# Substitutions in a minibinder against KdsC

The starting design is a 72-residue minibinder modelled against KdsC, a bacterial 3-deoxy-D-manno-octulosonate 8-phosphate phosphatase. Structures and outcomes here are all computed, and none is measured in an assay.

Target sequence: MEISKRLSDKARQVKVLLLDVDGVLTDGRITYNDRGEEIKSFHVRDGLGIKLLQRCGIEVAILTSRISEALLHRCRELKIETVLQGMEPKLAAYEWLLRNRGLVDSQVAYIGDDWVDIQILKRAGLPVAVKNADKRVMAYVDYVTQLDGGQGAVREVCELILEAKGLKKKALAAFT

Starting binder: RPTVEEQYDSFLEMVEEIAGEPVEPSDIRLDEIRLASSSGSSSSDDDYLYFELSAEVDGRDFRRAFSVPRDQ

Backbone model:
Amino acid sequence: MEISKRLSDKARQVKVLLLDVDGVLTDGRITYNDRGEEIKSFHVRDGLGIKLLQRCGIEVAILTSRISEALLHRCRELKIETVLQGMEPKLAAYEWLLRNRGLVDSQVAYIGDDWVDIQILKRAGLPVAVKNADKRVMAYVDYVTQLDGGQGAVREVCELILEAKGLKKKALAAFT
Amino acid sequence: RPTVEEQYDSFLEMVEEIAGEPVEPSDIRLDEIRLASSSGSSSSDDDYLYFELSAEVDGRDFRRAFSVPRDQ
């Protein structure tokens, strides 16, 4: 992966990767069973990417306006320590999180896919859109993934951050 | 590293700020989240408890999940 000096400098400062769920960790479909229970499908490669960041001391957190029990099961198994659900407006929750953690905008990477993400994308130090994000979102990001949401886009961003920090060899070493 | 009580207090503050309404203790629930049929291959499952705080305020649902060390 080749990245510009500007993008690399921004990714190097990241202490938290903040993720939307639907359309980012998932492919954007909302699936219900016959009892009205929501089903979500997550990509396993994103899971490893998240674990690699965590092992390198980079936090991964979730911010979503929806509520899903399926999400909690995935987050528990990945040991994601901050999961904010039912958060609307998202910007208010973003600002609270930064204050709660003593962070500034330049230390946050955010991945979004739709109009509701624009206010956070304008603030975050590393704003990212997934490949299949809404076209309007592209104007507010520094990086567009080569992979779609739910198809490994989050893994791609995890690797970008690790590469920019010079941590990719360290992260891989546990597997070789 | 925040305790469960500190996580509760910060959640209450967050919900009051975002909702714009006072939050009563009776509006807040705390639940432990457990994995069904965990593989048992990860020792870190034994190291953490995973919780969810939830509140319903003015018809809106708020939730925050977090973990704490088992020996907190």

The binder's third strand runs alongside a target strand, with R63 and A65 making backbone hydrogen bonds to the target's Q85 and V83. On its first helix, M14 and I18 cover a hydrophobic patch formed by the target's L84, M87, A92, A93 and W96, while E17 pairs with the target's R99. The binder's loop residues and Y50 meet the target around R76 and K79.

## I18L/D61K

For predicted binding, I18L/D61K is strongly detrimental. Helix residue I18 sits against the target's A92 and A93, and strand residue D61 against its I67. The variant cannot be placed reliably, so its contacts are unknown. Either the altered branching or the charge reversal could be responsible, and neither is kept.

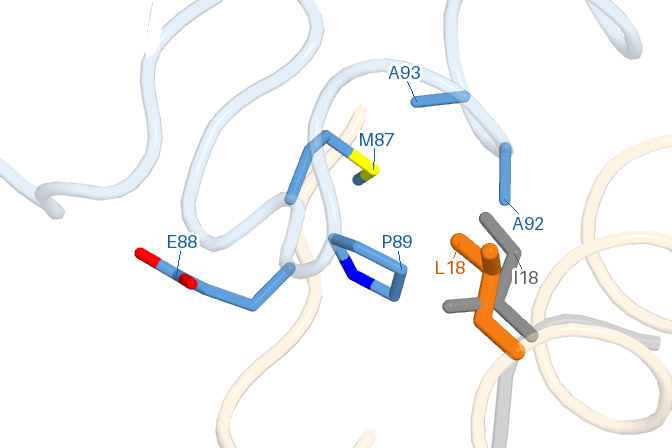
I18L beside the target's M87, A92 and A93, with the old side chain gray, the new one orange and target residues blue. Here and below, any dashes link polar atoms that lie close in one sampled model; a bond that most other predictions lack is treated as absent in the text.

## M14I

Swapped into the starting design, M14I leaves predicted binding about the same. Isoleucine still touches the target's M87 and W96 but trades L84 for A93, and the binder's E13 now meets W96. One aliphatic side chain appears to substitute for another here. M14 stays.

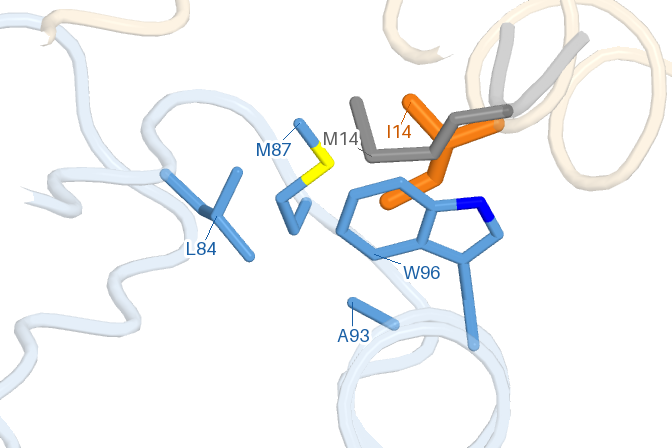
M14I among the target's L84, M87, A93 and W96.

## R63H

R63H is predicted to come out behind the starting design. Histidine retains the backbone bond to the target's Q85, lies against that residue and I67, and gives up arginine's salt bridge to E69. Nearby, the binder's L35 leaves the target's R76, while E52 pairs with it and R34 brings a like charge close. These mixed changes point to no single cause, and the substitution is dropped.

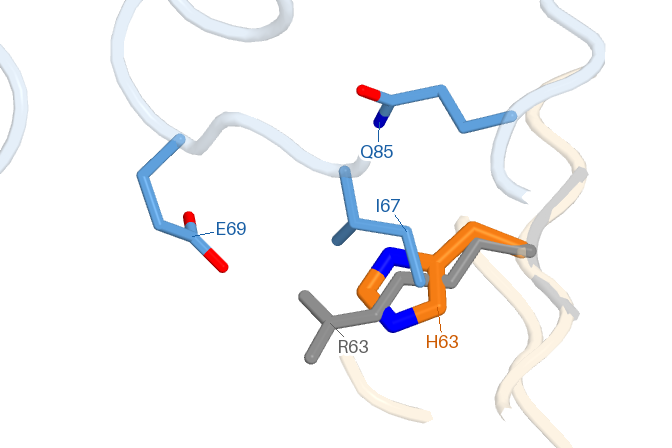
R63H with the target's I67, E69 and Q85.

## A65L

Predicted binding worsens with A65L. Alanine lies against the target's V83 and bonds to its backbone, whereas the leucine variant has no dependable pose. Leucine may reach too far for the space between the paired strands, though no contacts confirm this. A65 stays.

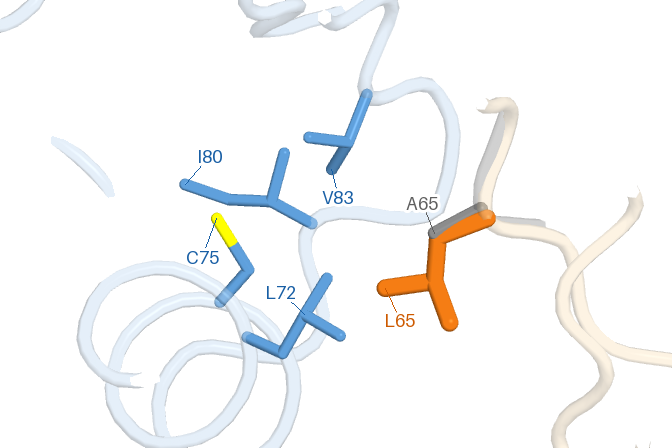
A65L near the target's L72, C75, I80 and V83.

## D45W/R63A

Given D45W/R63A, the variant is expected to fall far short of the starting design. Loop residue D45 forms salt bridges with the target's R76 and K79, and R63 forms one with its E69. Neither replacement can pair by charge, and the model finds no convincing placement. The two effects cannot be separated, and both substitutions are discarded.

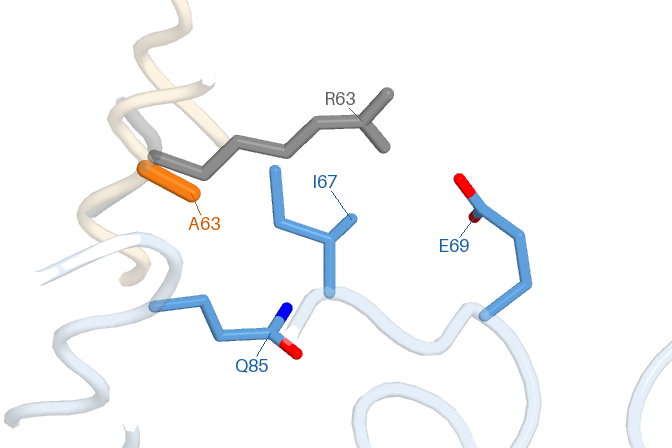
R63A, laid onto the earlier design's pose, beside the target's I67, E69 and Q85.

## R63S

As far as predicted binding goes, R63S is beneficial. Serine keeps the backbone bond to the target's Q85 while giving up the contacts with I67 and E69, and the binder's Y48 gains the target's K79.

The arginine's salt bridge is therefore dispensable, and losing it is unlikely to explain the histidine or alanine results alone. A small polar side chain may let the strands settle together more easily. This variant becomes the best design so far.

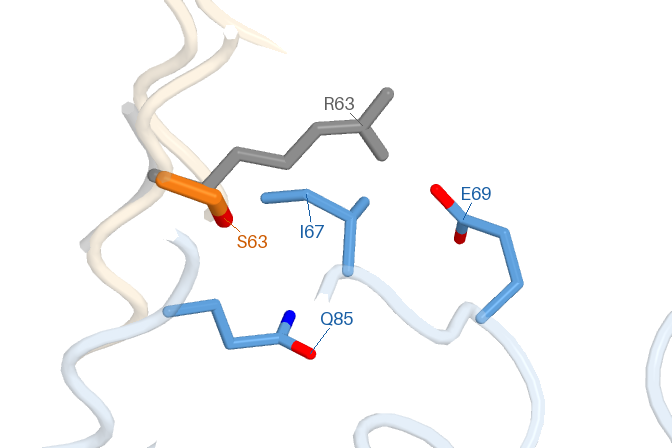
R63S beside the target's I67, E69 and Q85.

## R34P/S67V

Added to the best design so far, R34P/S67V does not appreciably alter predicted binding. Loop position 34 only grazes the target's H73 and R76, as arginine or as proline. On the third strand, valine replaces serine's hydrogen bond to the target's E81 with packing against K79 and E81, perhaps an even exchange. The pair is not kept.

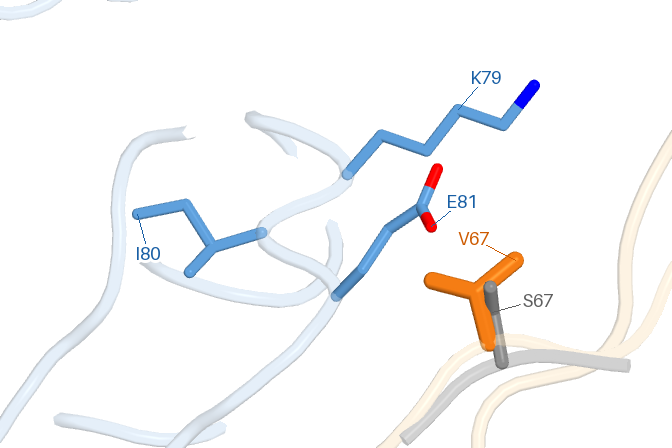
S67V with the target's K79, I80 and E81.

## R64Y/S67V

R64Y/S67V should come out ahead of the best design so far in predicted binding. Tyrosine touches the target's L84 and W96, as arginine does, but removes a positive charge from beside its R101. V67 rests on the target's E81. The binder's S10 gains hydrogen bonds to W96 and M14 reaches A93, while I33 and L35 lose some target contacts.

An uncharged ring plausibly suits a hydrophobic surface bordered by arginine, although neither substitution is tried alone. Both are carried forward.

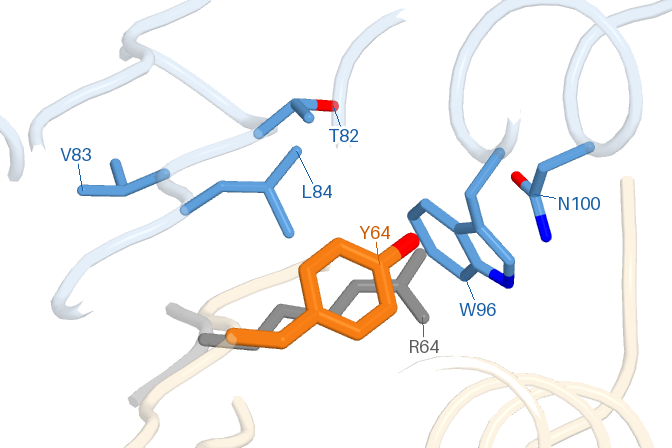
R64Y among the target's T82, V83, L84, W96 and N100.

## D31R/D61T

Modelled binding improves with D31R/D61T. D31, on the first strand, has no lasting target contact, whereas arginine forms a salt bridge with the target's E69. Threonine keeps position 61 against the target's I67. The binder's I33 and L35 recover their lost contacts, though S10 gives up a bond to W96 and M14 leaves A93.

The new charge pair may help, as may an uncharged, strand-favoring residue beside isoleucine. Both substitutions are kept, without either earning separate credit.

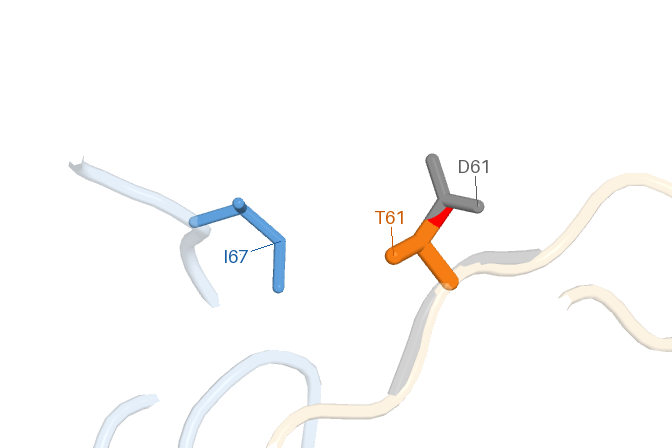
D61T next to the target's I67.

## R31K/R60Q

With R31K/R60Q, the variant is expected to fall short of the best design so far. Lysine preserves the salt bridge to the target's E69. Glutamine, on the third strand, keeps arginine's hydrogen bond to the backbone of the target's E88 and adds one to G86.

The cost may lie elsewhere: the binder's Y48 loses the target's K79, Y50 loses C75 and the backbone of I80, and E52 approaches the like-charged E69. Both arginines stay.

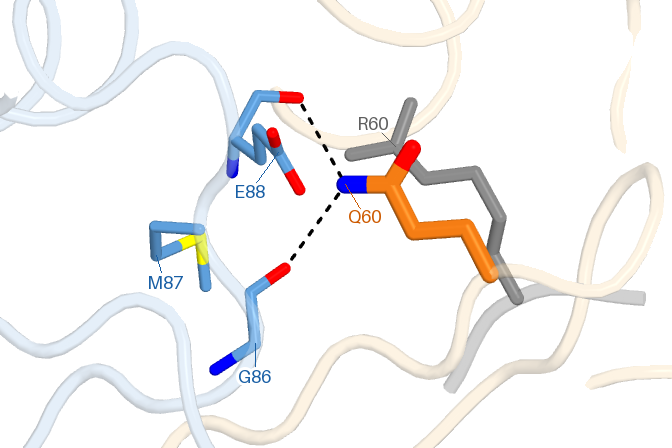
R60Q by the target's G86, M87 and E88.

## M14Y

M14Y is detrimental to predicted binding. Tyrosine covers the target's M87, A92, A93 and W96 but leaves L84. Meanwhile the binder's I18 loses both target alanines and F62 loses M87. The ring seems to displace its neighbors from the patch they share, which the smaller isoleucine does not. Methionine is retained.

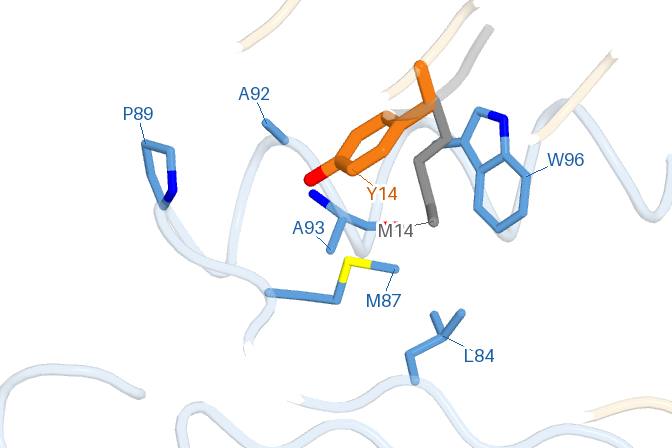
M14Y amid the target's L84, M87, A92, A93 and W96.

## L35P/A65V

Introduced into the best design so far, L35P/A65V boosts predicted binding. Proline keeps the loop against the target's R76 but leaves E77, and valine preserves both the backbone bond and the packing with V83. The binder's D46 gains a salt bridge to R76, and S10 gains hydrogen bonds to W96 and N100. Its I33, Y48 and Y50 each shed some packing.

Proline may steady the loop, and valine, shorter than leucine and well suited to strands, may fit where leucine apparently does not. Their contributions are not isolated, and both are carried forward.

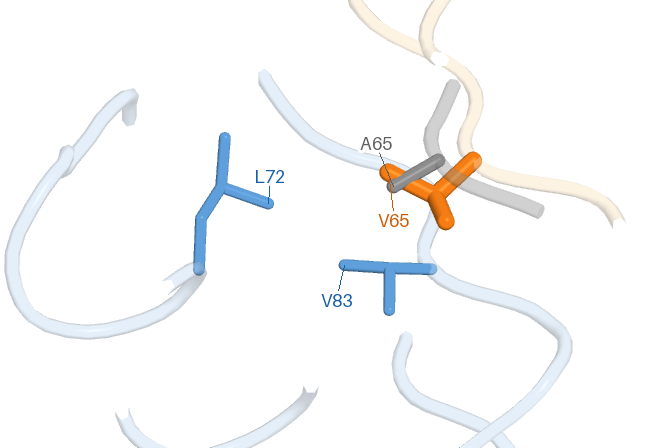
A65V beside the target's L72 and V83.

## M14L

M14L is predicted to come out level with the best design so far. Like isoleucine, leucine holds the target's M87 and W96 and exchanges L84 for A93. The binder's S10 and S63 gain packing, while I18 leaves A93 and Y64 loses a hydrogen bond to R101. These shifts appear to balance, and M14 stays.

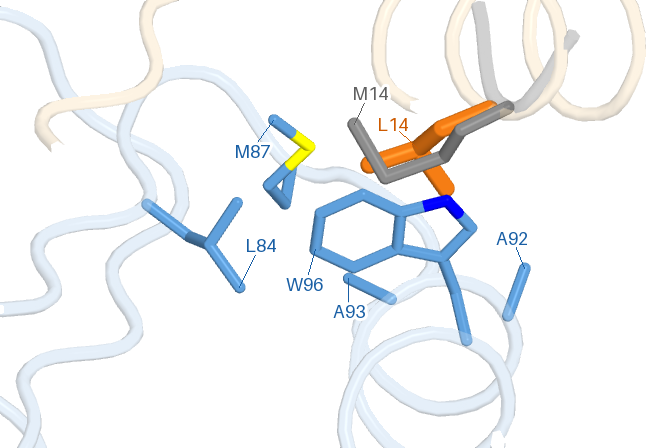
M14L among the target's L84, M87, A92, A93 and W96.

## S41L/Y50H

Predicted binding holds with S41L/Y50H. Leucine gives loop position 41 a contact with the target's E77 that serine lacks. On the second strand, histidine stays against the target's R76 and K79 but lacks tyrosine's contact with E81. The gain and loss may cancel, or both may be minor. Neither is adopted.

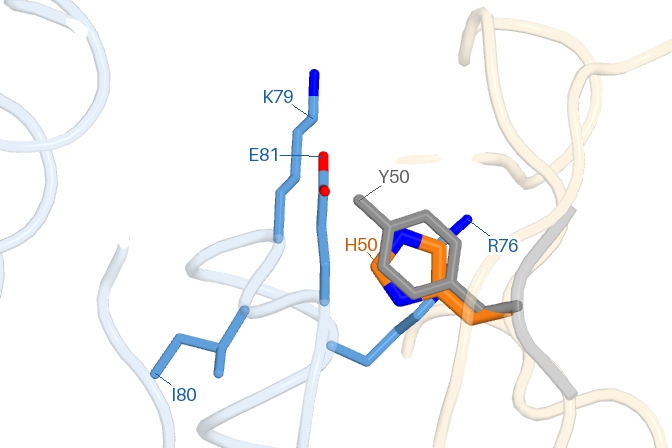
Y50H with the target's R76, K79, I80 and E81.

## S10A

Given S10A, the variant is expected to roughly equal the best design so far. Alanine retains the helix's backbone hydrogen bond to the target's W96 but loses the hydroxyl's bonds to W96 and N100. Those bonds seem to add little, perhaps because water can replace them. S10 stays.

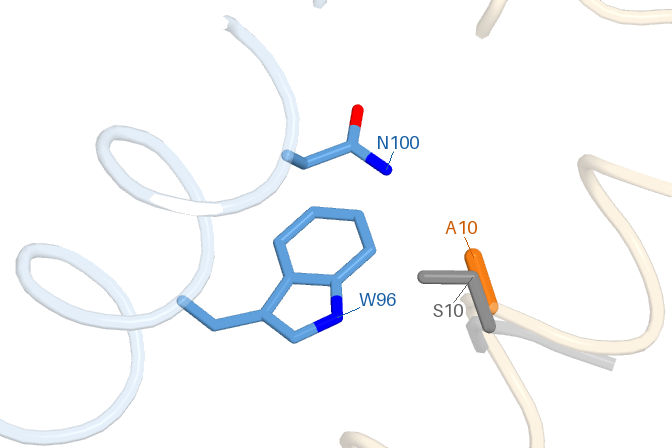
S10A next to the target's W96 and N100.

## M14L/I18V

In terms of predicted binding, M14L/I18V is neutral. L14 again trades the target's L84 for A93, while V18 keeps A92 and A93 and adds M87 and E88. The binder's E13 pairs with the target's R99, and S10 loses its side-chain hydrogen bonds. The patch appears to accept this aliphatic combination too, but it is not adopted.

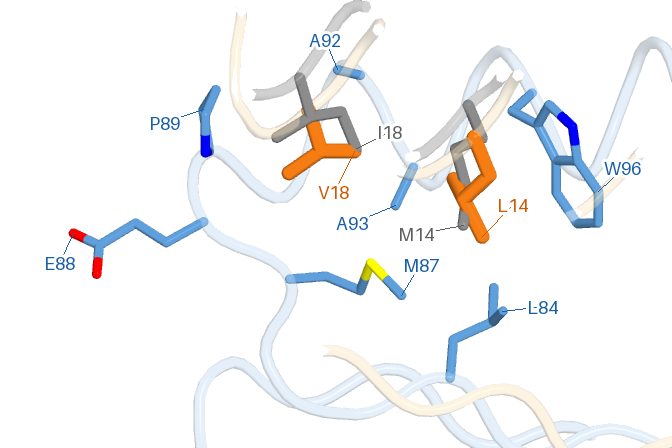
M14L/I18V against the target's L84, M87, A92, A93 and W96.

## The final design

The best design overall carries D31R/L35P/D61T/R63S/R64Y/A65V/S67V. It is predicted to bind far better than the starting design, with a confidently modelled interface.

Final binder: RPTVEEQYDSFLEMVEEIAGEPVEPSDIRLREIRPASSSGSSSSDDDYLYFELSAEVDGRTFSYVFVVPRDQ

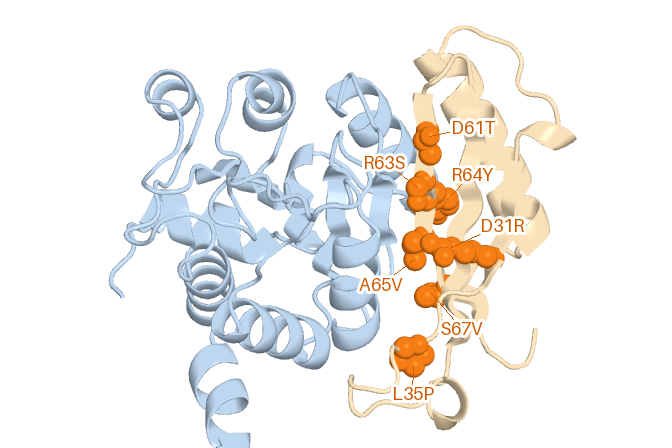
The final complex, with the target pale blue, the binder pale orange and side chains that differ from the start shown as orange spheres.

## What the predictions favor against KdsC

The predictions favor a binder strand paired with the target's V83 and Q85. Along it, they prefer small, polar serine at 63 and support uncharged threonine at 61, tyrosine at 64 against the target's L84 and W96, and compact valine at 65. Only serine's benefit is isolated. Histidine at 63 and leucine at 65 are best avoided.

The target's hydrophobic patch suits medium aliphatic side chains on the binder's helix: methionine, isoleucine or leucine at 14, and isoleucine or valine at 18, the latter tried only with L14. Tyrosine at 14 is disfavored, and the hydroxyl at 10 is optional.

Around this core, the best design matches charges, pairing its R31 with the target's E69, E17 with R99, and D46 with R76 and K79, while P35 and Y50 rest against R76. I18L/D61K, D45W/R63A and R31K/R60Q are disfavored as pairs, without showing which member is responsible.